# Mutating a minibinder against a Wolfebacteria DUF559 protein

The starting design is an 86-residue minibinder set against a DUF559 domain-containing protein, or one domain of it, from Candidatus Wolfebacteria.

Target sequence: MFEVKVFFAEIKEKIQRRNELLPWQRLKLGKERESMVESALQKLKDECLIKDFLPTKNLSWADVIKGVDFFIVYVSKKYRKYRICRLNVTGRGWVELKKRQHPENQIIFVDLGETQESIKNKILRAIAAQENWKH

Starting binder: MEEEVERGADLILARFRDDGRPSAPLPLRPGIRAVSARLEPDGTATVVFELDGEELEFEARVRSDESYKEFVRAAYRHVLKELRRR

Predicted starting complex, target first:
Amino acid sequence: MFEVKVFFAEIKEKIQRRNELLPWQRLKLGKERESMVESALQKLKDECLIKDFLPTKNLSWADVIKGVDFFIVYVSKKYRKYRICRLNVTGRGWVELKKRQHPENQIIFVDLGETQESIKNKILRAIAAQENWKH
Amino acid sequence: MEEEVERGADLILARFRDDGRPSAPLPLRPGIRAVSARLEPDGTATVVFELDGEELEFEARVRSDESYKEFVRAAYRHVLKELRRR
């Protein structure tokens, strides 16, 4: 049994090498995606399209904020009140699973070659989708 | 700031329990009062603050008591940031 686990770990490592990405590289890519989104959020705030954003990595209560990378504070023009959007940034292929797991969260995929403008538009579309939430 | 956010959110949630009684506004610090907070059965969460006499109403959709608490914390944190900016 333990020999089988070692065998499968070796197989997993070979697959990662063929994909040219090691586990620590995948982790670094995830952090890069979050950084790209944070830059886009800052731009949206500077343009007054959102009021503020809050990276959850900076919160002391982060262990209770599963599936949320950023809170976004914005003014809903439709309802003329502040609203808070729960944003999760994920990798390719995970959007639909994350939506099922966390239906109150807005989930976006960010490609590492994506422009800031494209990311800004994804964030704005996520906010717009939330505005269709039942009153 | 984080300790104040957590303490304030706990106080807000304790003051505005949905038990059918009117609740007085909750002073949190000079310049900030919590006016109301509620979680509707359909998952609509609302919290209202008064910041230097201006009412700020926040709304979110939540699916759990944990998400509701997170919402209240995020909203109060924003109000605290606005007070410090002034």

The binder's fourth strand pairs with a target strand, E57 and E59 making backbone hydrogen bonds to target Y82 and I84. Its second helix lies across target L54, F71, V73 and I84, and its first helix meets the loop around target W61. All structures and outcomes here are computed, and none has been tested by experiment. Each mutant is built on, and compared with, the best design so far, called the incumbent.

## E57M/A74W

If the binder undergoes E57M/A74W, its complex with the target is predicted to form far less readily. No reliable pose emerges. Methionine cannot keep E57's salt bridge to target K81, and tryptophan adds considerable bulk where A74 meets target F71, but the two effects cannot be separated here.

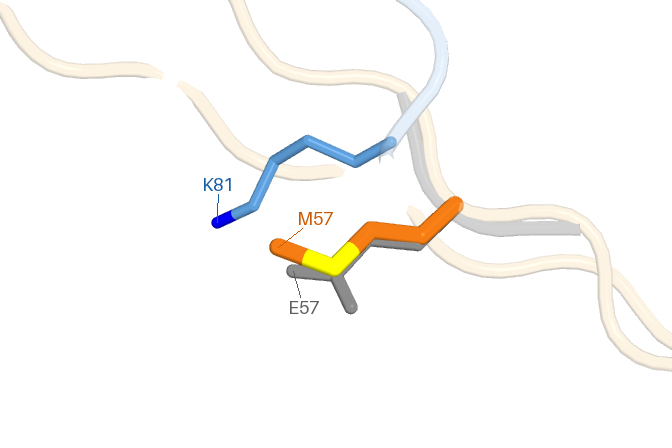
E57M beside target K81, with the mutant laid onto the earlier pose, the old side chain gray, the new one orange and target residues blue. The close-ups each come from a single predicted structure, whose polar contacts are dashed; the description keeps to bonds found in a majority of the models.

## A75F

The A75F mutant is predicted to bind far less tightly than the incumbent. A75, in the second helix, only grazes target I84, and the mutant cannot be placed with confidence. A ring may crowd either the interface or the binder's own core.

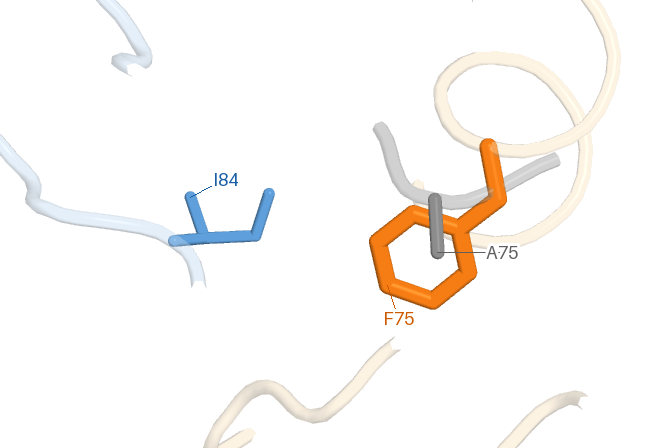
A75F beside target I84.

## F58L/H78L

Following F58L/H78L, the modelled complex is far less stable. In the incumbent, strand residue F58 rests against target Y82 and I84, and helix residue H78 against target V73. The mutant has no dependable pose. Losing the flat rings may matter, though neither mutation can be blamed individually.

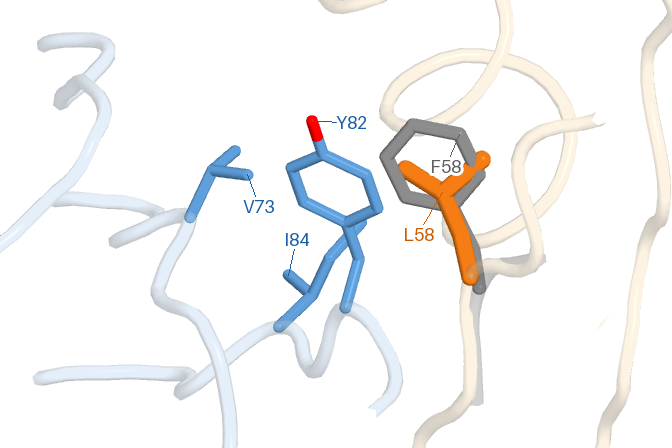
F58L near target V73, Y82 and I84, with the mutant laid onto the earlier pose.

## H78F

With H78F, the complex is expected to form far more readily. Phenylalanine keeps the histidine's contact with target V73 and also reaches target K51, D52 and Y82, while binder T44 leaves target W133. The larger, nonpolar ring probably fills this site more completely. H78F is carried forward.

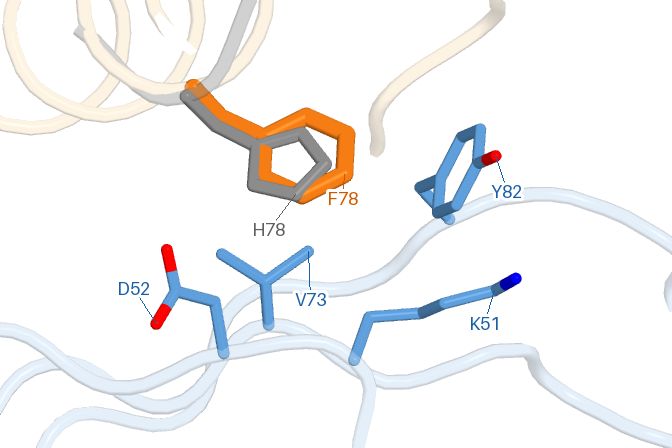
H78F among target K51, D52, V73 and Y82.

## A60M/F78V

The A60M/F78V mutant binds far less tightly than the incumbent in the prediction. Methionine enlarges a strand residue that only brushes target I84 and W133, while valine removes the ring spanning target K51, D52, V73 and Y82. No credible pose remains, and either change could be responsible.

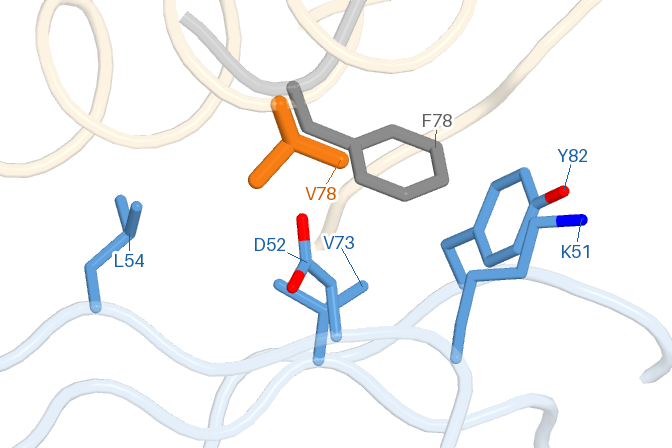
F78V among target K51, D52, L54, V73 and Y82.

## A60Q

Following A60Q, the computed complex is less stable. Where alanine hardly reached the target, glutamine hydrogen-bonds to the backbone of target I84, but binder E59 loses its backbone bond to that same residue. The new side chain appears to compete with the strand pairing.

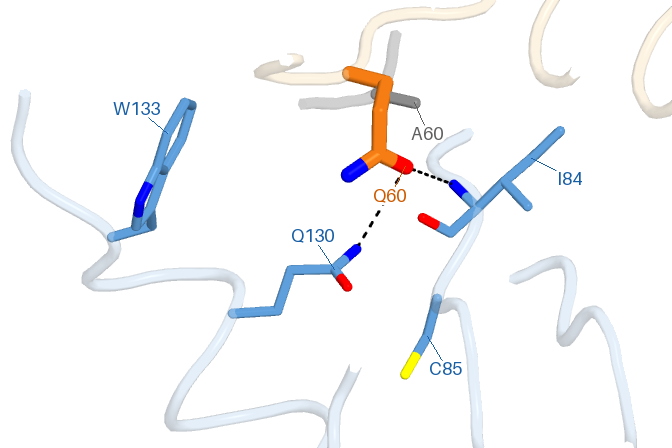
A60Q near target I84, C85, Q130 and W133.

## A74F

If the binder undergoes A74F, the complex is predicted to form far less readily. Alanine sits against target F71, whereas phenylalanine yields no trustworthy pose. Together with the earlier tryptophan mutant, this suggests too little room for an aromatic ring beneath this part of the helix.

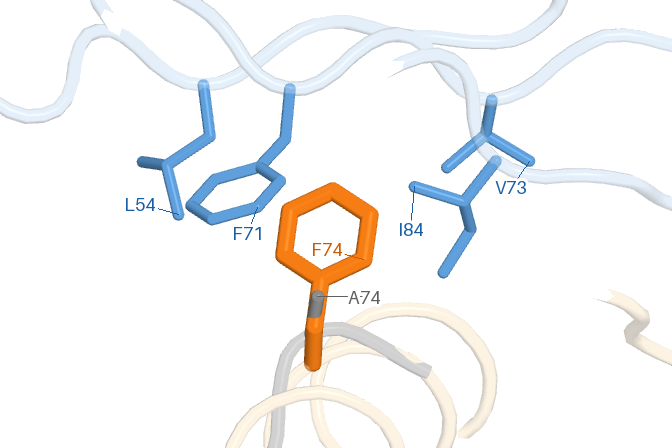
A74F among target L54, F71, V73 and I84.

## F58A

The F58A mutant is expected to bind far less tightly than the incumbent. Alanine removes the ring that lay against target Y82 and I84, and the binder's placement becomes uncertain. That ring probably supports the paired strands and may also brace the binder's fold.

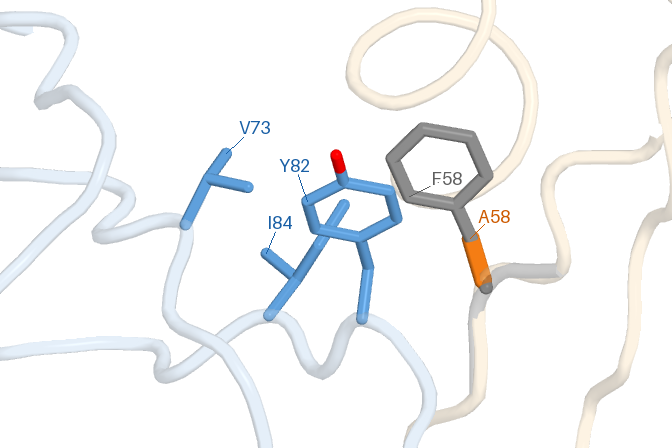
F58A near target V73, Y82 and I84, with the mutant laid onto the earlier pose.

## A74V

Following A74V, the modelled complex is far more stable. Valine retains alanine's contact with target F71 and adds target W61 and I84. A compact, branched side chain seems to fill a hydrophobic hollow that alanine leaves partly empty and aromatic rings overfill. A74V joins H78F in the incumbent.

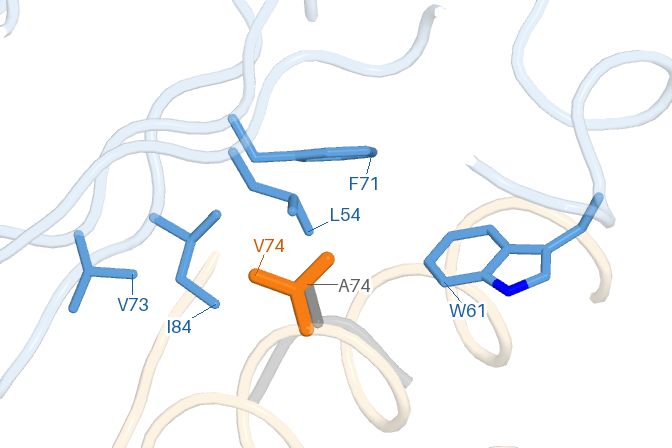
A74V among target L54, W61, F71, V73 and I84.

## R63Y

With R63Y, the complex is predicted to form about as readily as before. Both side chains lie against target P103 and E104, and the mutant adds a hydrogen bond from its backbone to target E104. This loop position apparently does not need a positive charge. The incumbent keeps arginine.

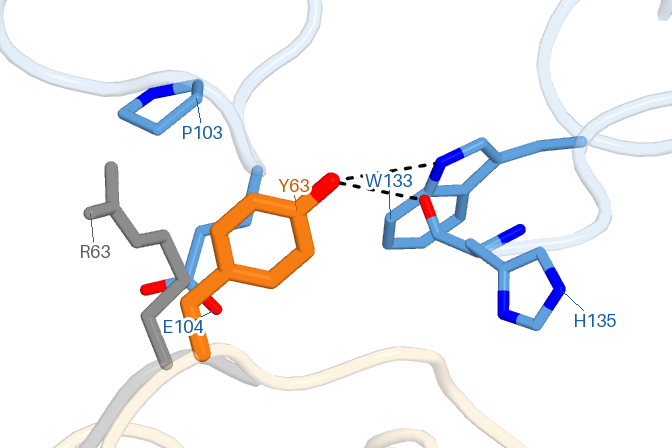
R63Y near target P103, E104, W133 and H135.

## F78L

The F78L mutant is computed to bind far less tightly than the incumbent. Leucine still touches target V73 but gives up K51, D52 and Y82, and a new contact between binder R77 and target L59 does not compensate. Since histidine also ranks well below phenylalanine, the site seems to need both the breadth and the nonpolar face of that ring.

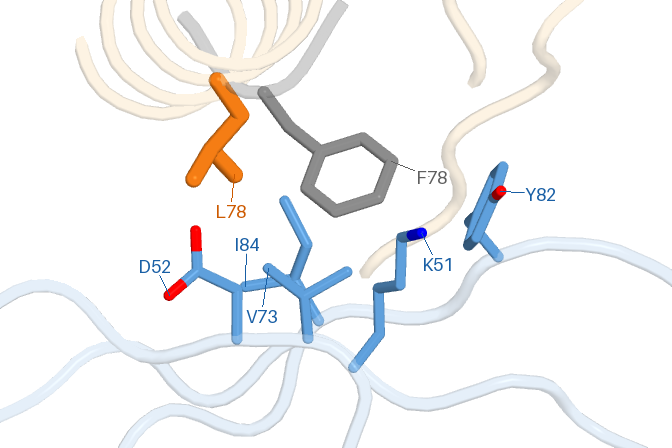
F78L among target K51, D52, V73, Y82 and I84.

## E66T/E70N

Following E66T/E70N, the predicted complex is more stable. In the second helix, E66 had no steady partner, whereas threonine nestles against target D63 and I65. N70 trades the glutamate's contact with target I65 and salt bridge to target R86 for a hydrogen bond to the backbone of target D63.

Elsewhere, binder K69 gains a salt bridge to target D63, binder E6 bonds to the backbone of target A62, and the backbone of binder R61 bonds to target R86. Removing negative charge near target D63 may let the helix settle against this loop, although neither mutation is tested alone. Both are carried forward.

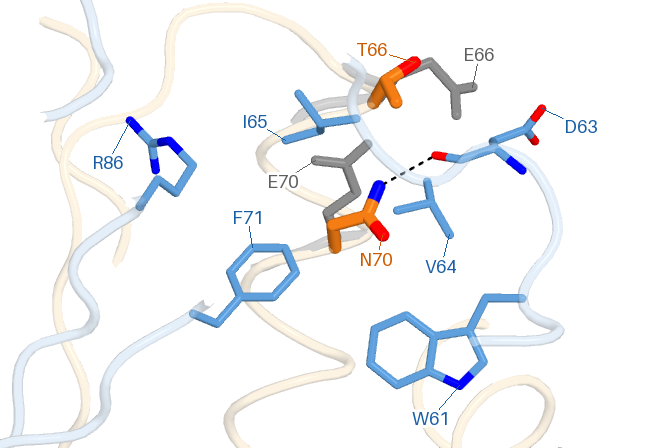
E70N and E66T near target W61, D63, V64, I65, F71 and R86.

## E6Q/E57S

If the binder undergoes E6Q/E57S, the complex is expected to form about as readily, so the incumbent stays. Q6 preserves the glutamate's contacts with target W61 and the A62 backbone. S57 loses the packing and salt bridge with target K81 but keeps its backbone bond to target Y82, and binder R77 leaves target W61. The salt bridge therefore looks dispensable in this setting.

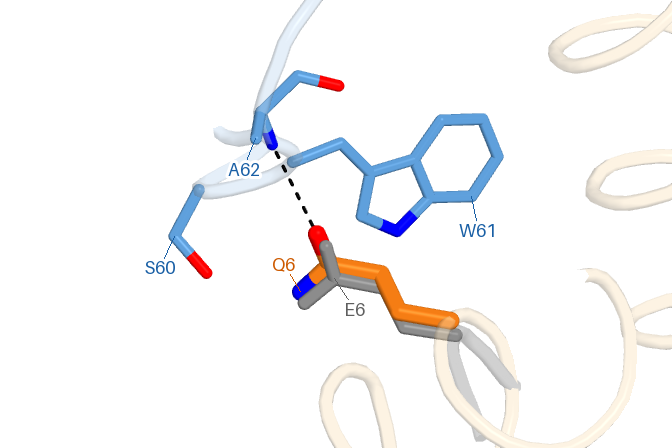
E6Q beside target S60, W61 and A62.

## A60L

The A60L mutant is predicted to bind less tightly than the incumbent. Leucine presses against target I84 and R86, which alanine only skims. However, binder R73 loses its bond to the target A62 backbone, and binder R77 its contact with target W61. As with glutamine, a larger residue here seems to gain local contact by disturbing the fit elsewhere.

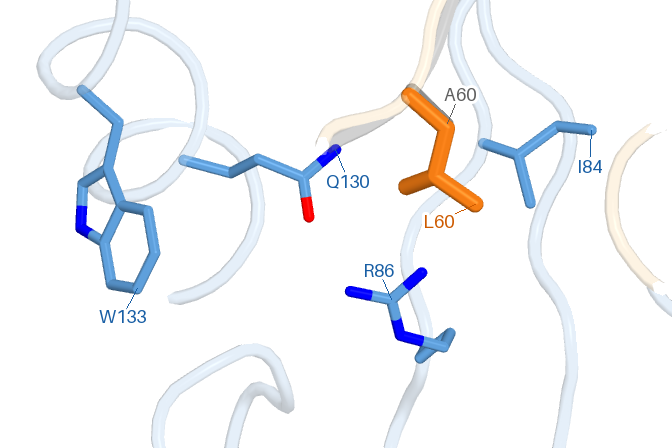
A60L near target I84, R86, Q130 and W133.

## R61I

Following R61I, the modelled complex is about equally stable, and the mutation is not kept. Isoleucine still meets target W133 but lacks the backbone bond to target R86. Binder E6 and R73 release the target A62 backbone and binder R77 leaves target W61, while binder N70 gains target W61 and binder R73 pairs with target D63. These exchanges appear to balance.

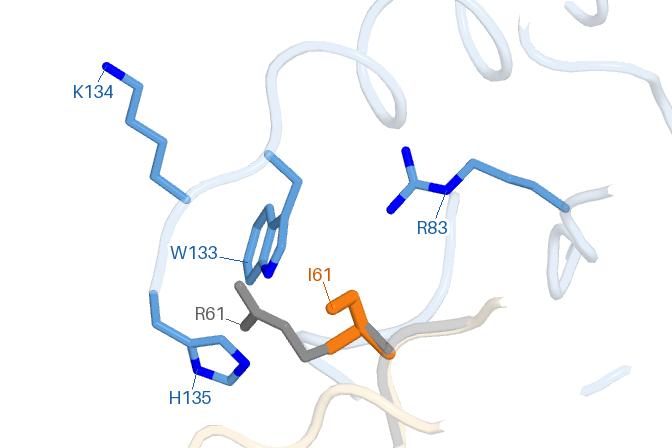
R61I near target R83, W133, K134 and H135.

## E2Q

With E2Q, the complex is predicted to form about as readily as the incumbent's. Near the start of the first helix, glutamine exchanges a hydrogen bond to target W61 for bonds to target N58 and S60 and contact with L59 and S60. Binder R77 shifts from target W61 to a salt bridge with target D52. The added contacts bring no clear benefit, and E2 stays.

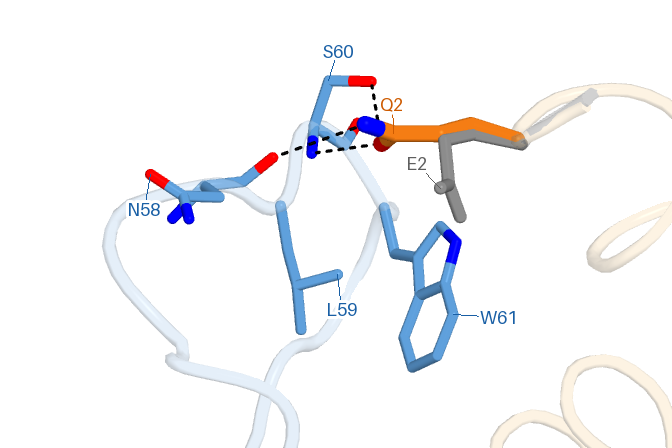
E2Q beside target N58, L59, S60 and W61.

## E2M/R61M

The E2M/R61M mutant is expected to bind about as tightly as the incumbent, which remains in place. M2 leans on target L59 instead of bonding to W61, while M61 preserves arginine's contacts with target R86 and W133. Binder R77 again trades target W61 for D52. Neither mutated position appears to depend on its charge.

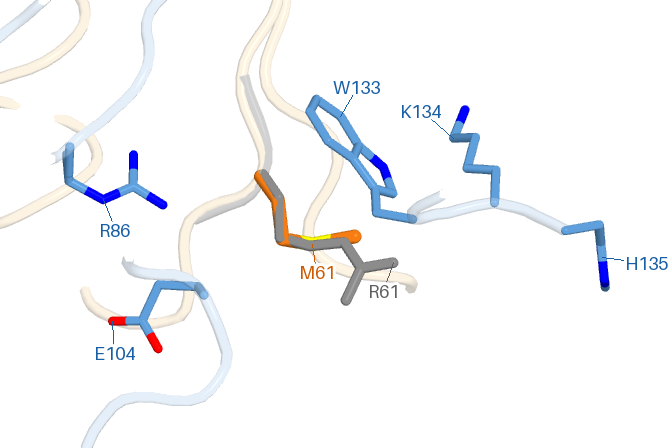
R61M near target R86, E104, W133, K134 and H135.

## K69R

Following K69R, the computed complex is about equally stable, and lysine is retained. Either side chain forms a salt bridge with target D63, so the two seem interchangeable. Binder N70 gains contacts with target I65 and F71, binder R73 moves from target A62 to D63, and binder R77 loses target W61, with no clear net effect.

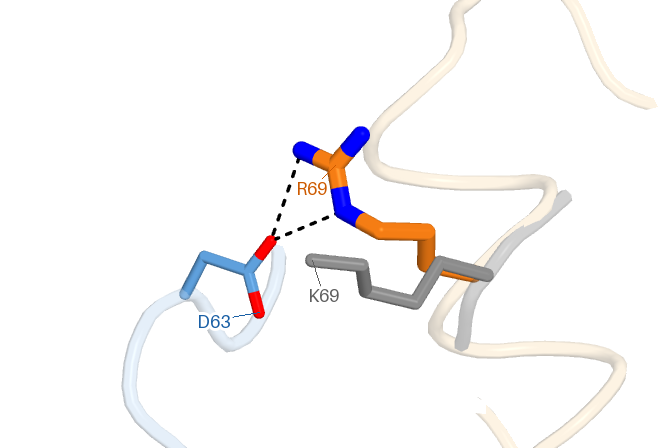
K69R beside target D63.

## F58Y

If the binder undergoes F58Y, the complex is predicted to form less readily. Tyrosine touches target V73 and I84 as well as Y82, the phenylalanine's partner in the incumbent. Binder R63 and S67 gain bonds to target E104, and binder F78 reaches target F53. However, binder E6 loses target W61 and A62, and binder R61 its backbone bond to target R86. The hydroxyl may be awkward in these nonpolar surroundings and shift the binder.

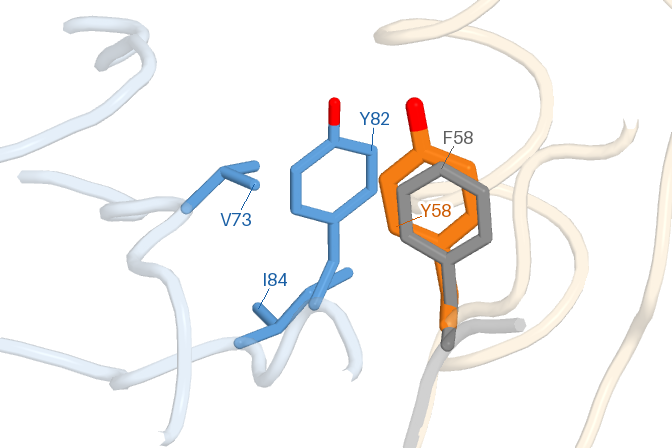
F58Y near target V73, Y82 and I84.

## What the target wants from a binder

The best design overall is E66T/E70N/A74V/H78F, which has a confidently modelled interface and is predicted to bind far better than the starting design.

Final binder: MEEEVERGADLILARFRDDGRPSAPLPLRPGIRAVSARLEPDGTATVVFELDGEELEFEARVRSDTSYKNFVRVAYRFVLKELRRR

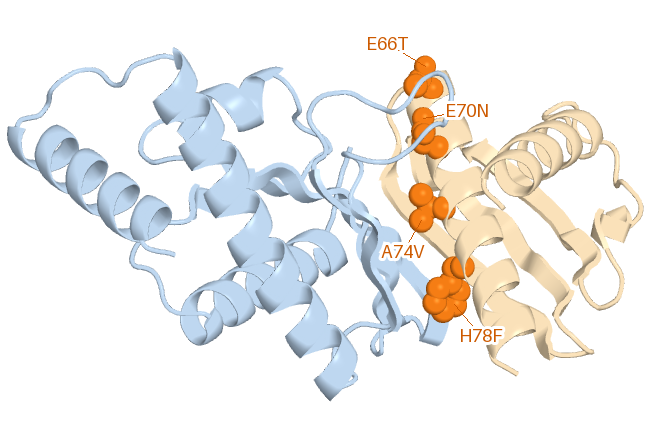
The final complex, with the target pale blue, the binder pale orange and side chains that differ from the start shown as orange spheres.

The predictions favor a binder that pairs its strand with target Y82 and I84 through the backbone at positions 57 and 59, then covers the adjoining hydrophobic surface with closely fitted side chains. Binder position 78 does best with phenylalanine, spanning target K51, D52, V73 and Y82. Position 74 favors valine against target W61, F71 and I84, and position 58 favors phenylalanine beside target Y82. Near target D63, the neutral pair T66 and N70 is preferred to the original glutamates, with lysine or arginine at binder position 69 providing a salt bridge.

Binder positions 2, 6, 57, 61 and 63 tolerate some uncharged replacements without a predicted gain. The changes to avoid are aromatic rings at 74 or 75, larger residues in place of A60, smaller aliphatic residues at 58 or 78, and tyrosine at 58. On this target, added contacts seem to help mainly when they fill available space without disturbing the strand pairing or the hold on the target's W61 loop.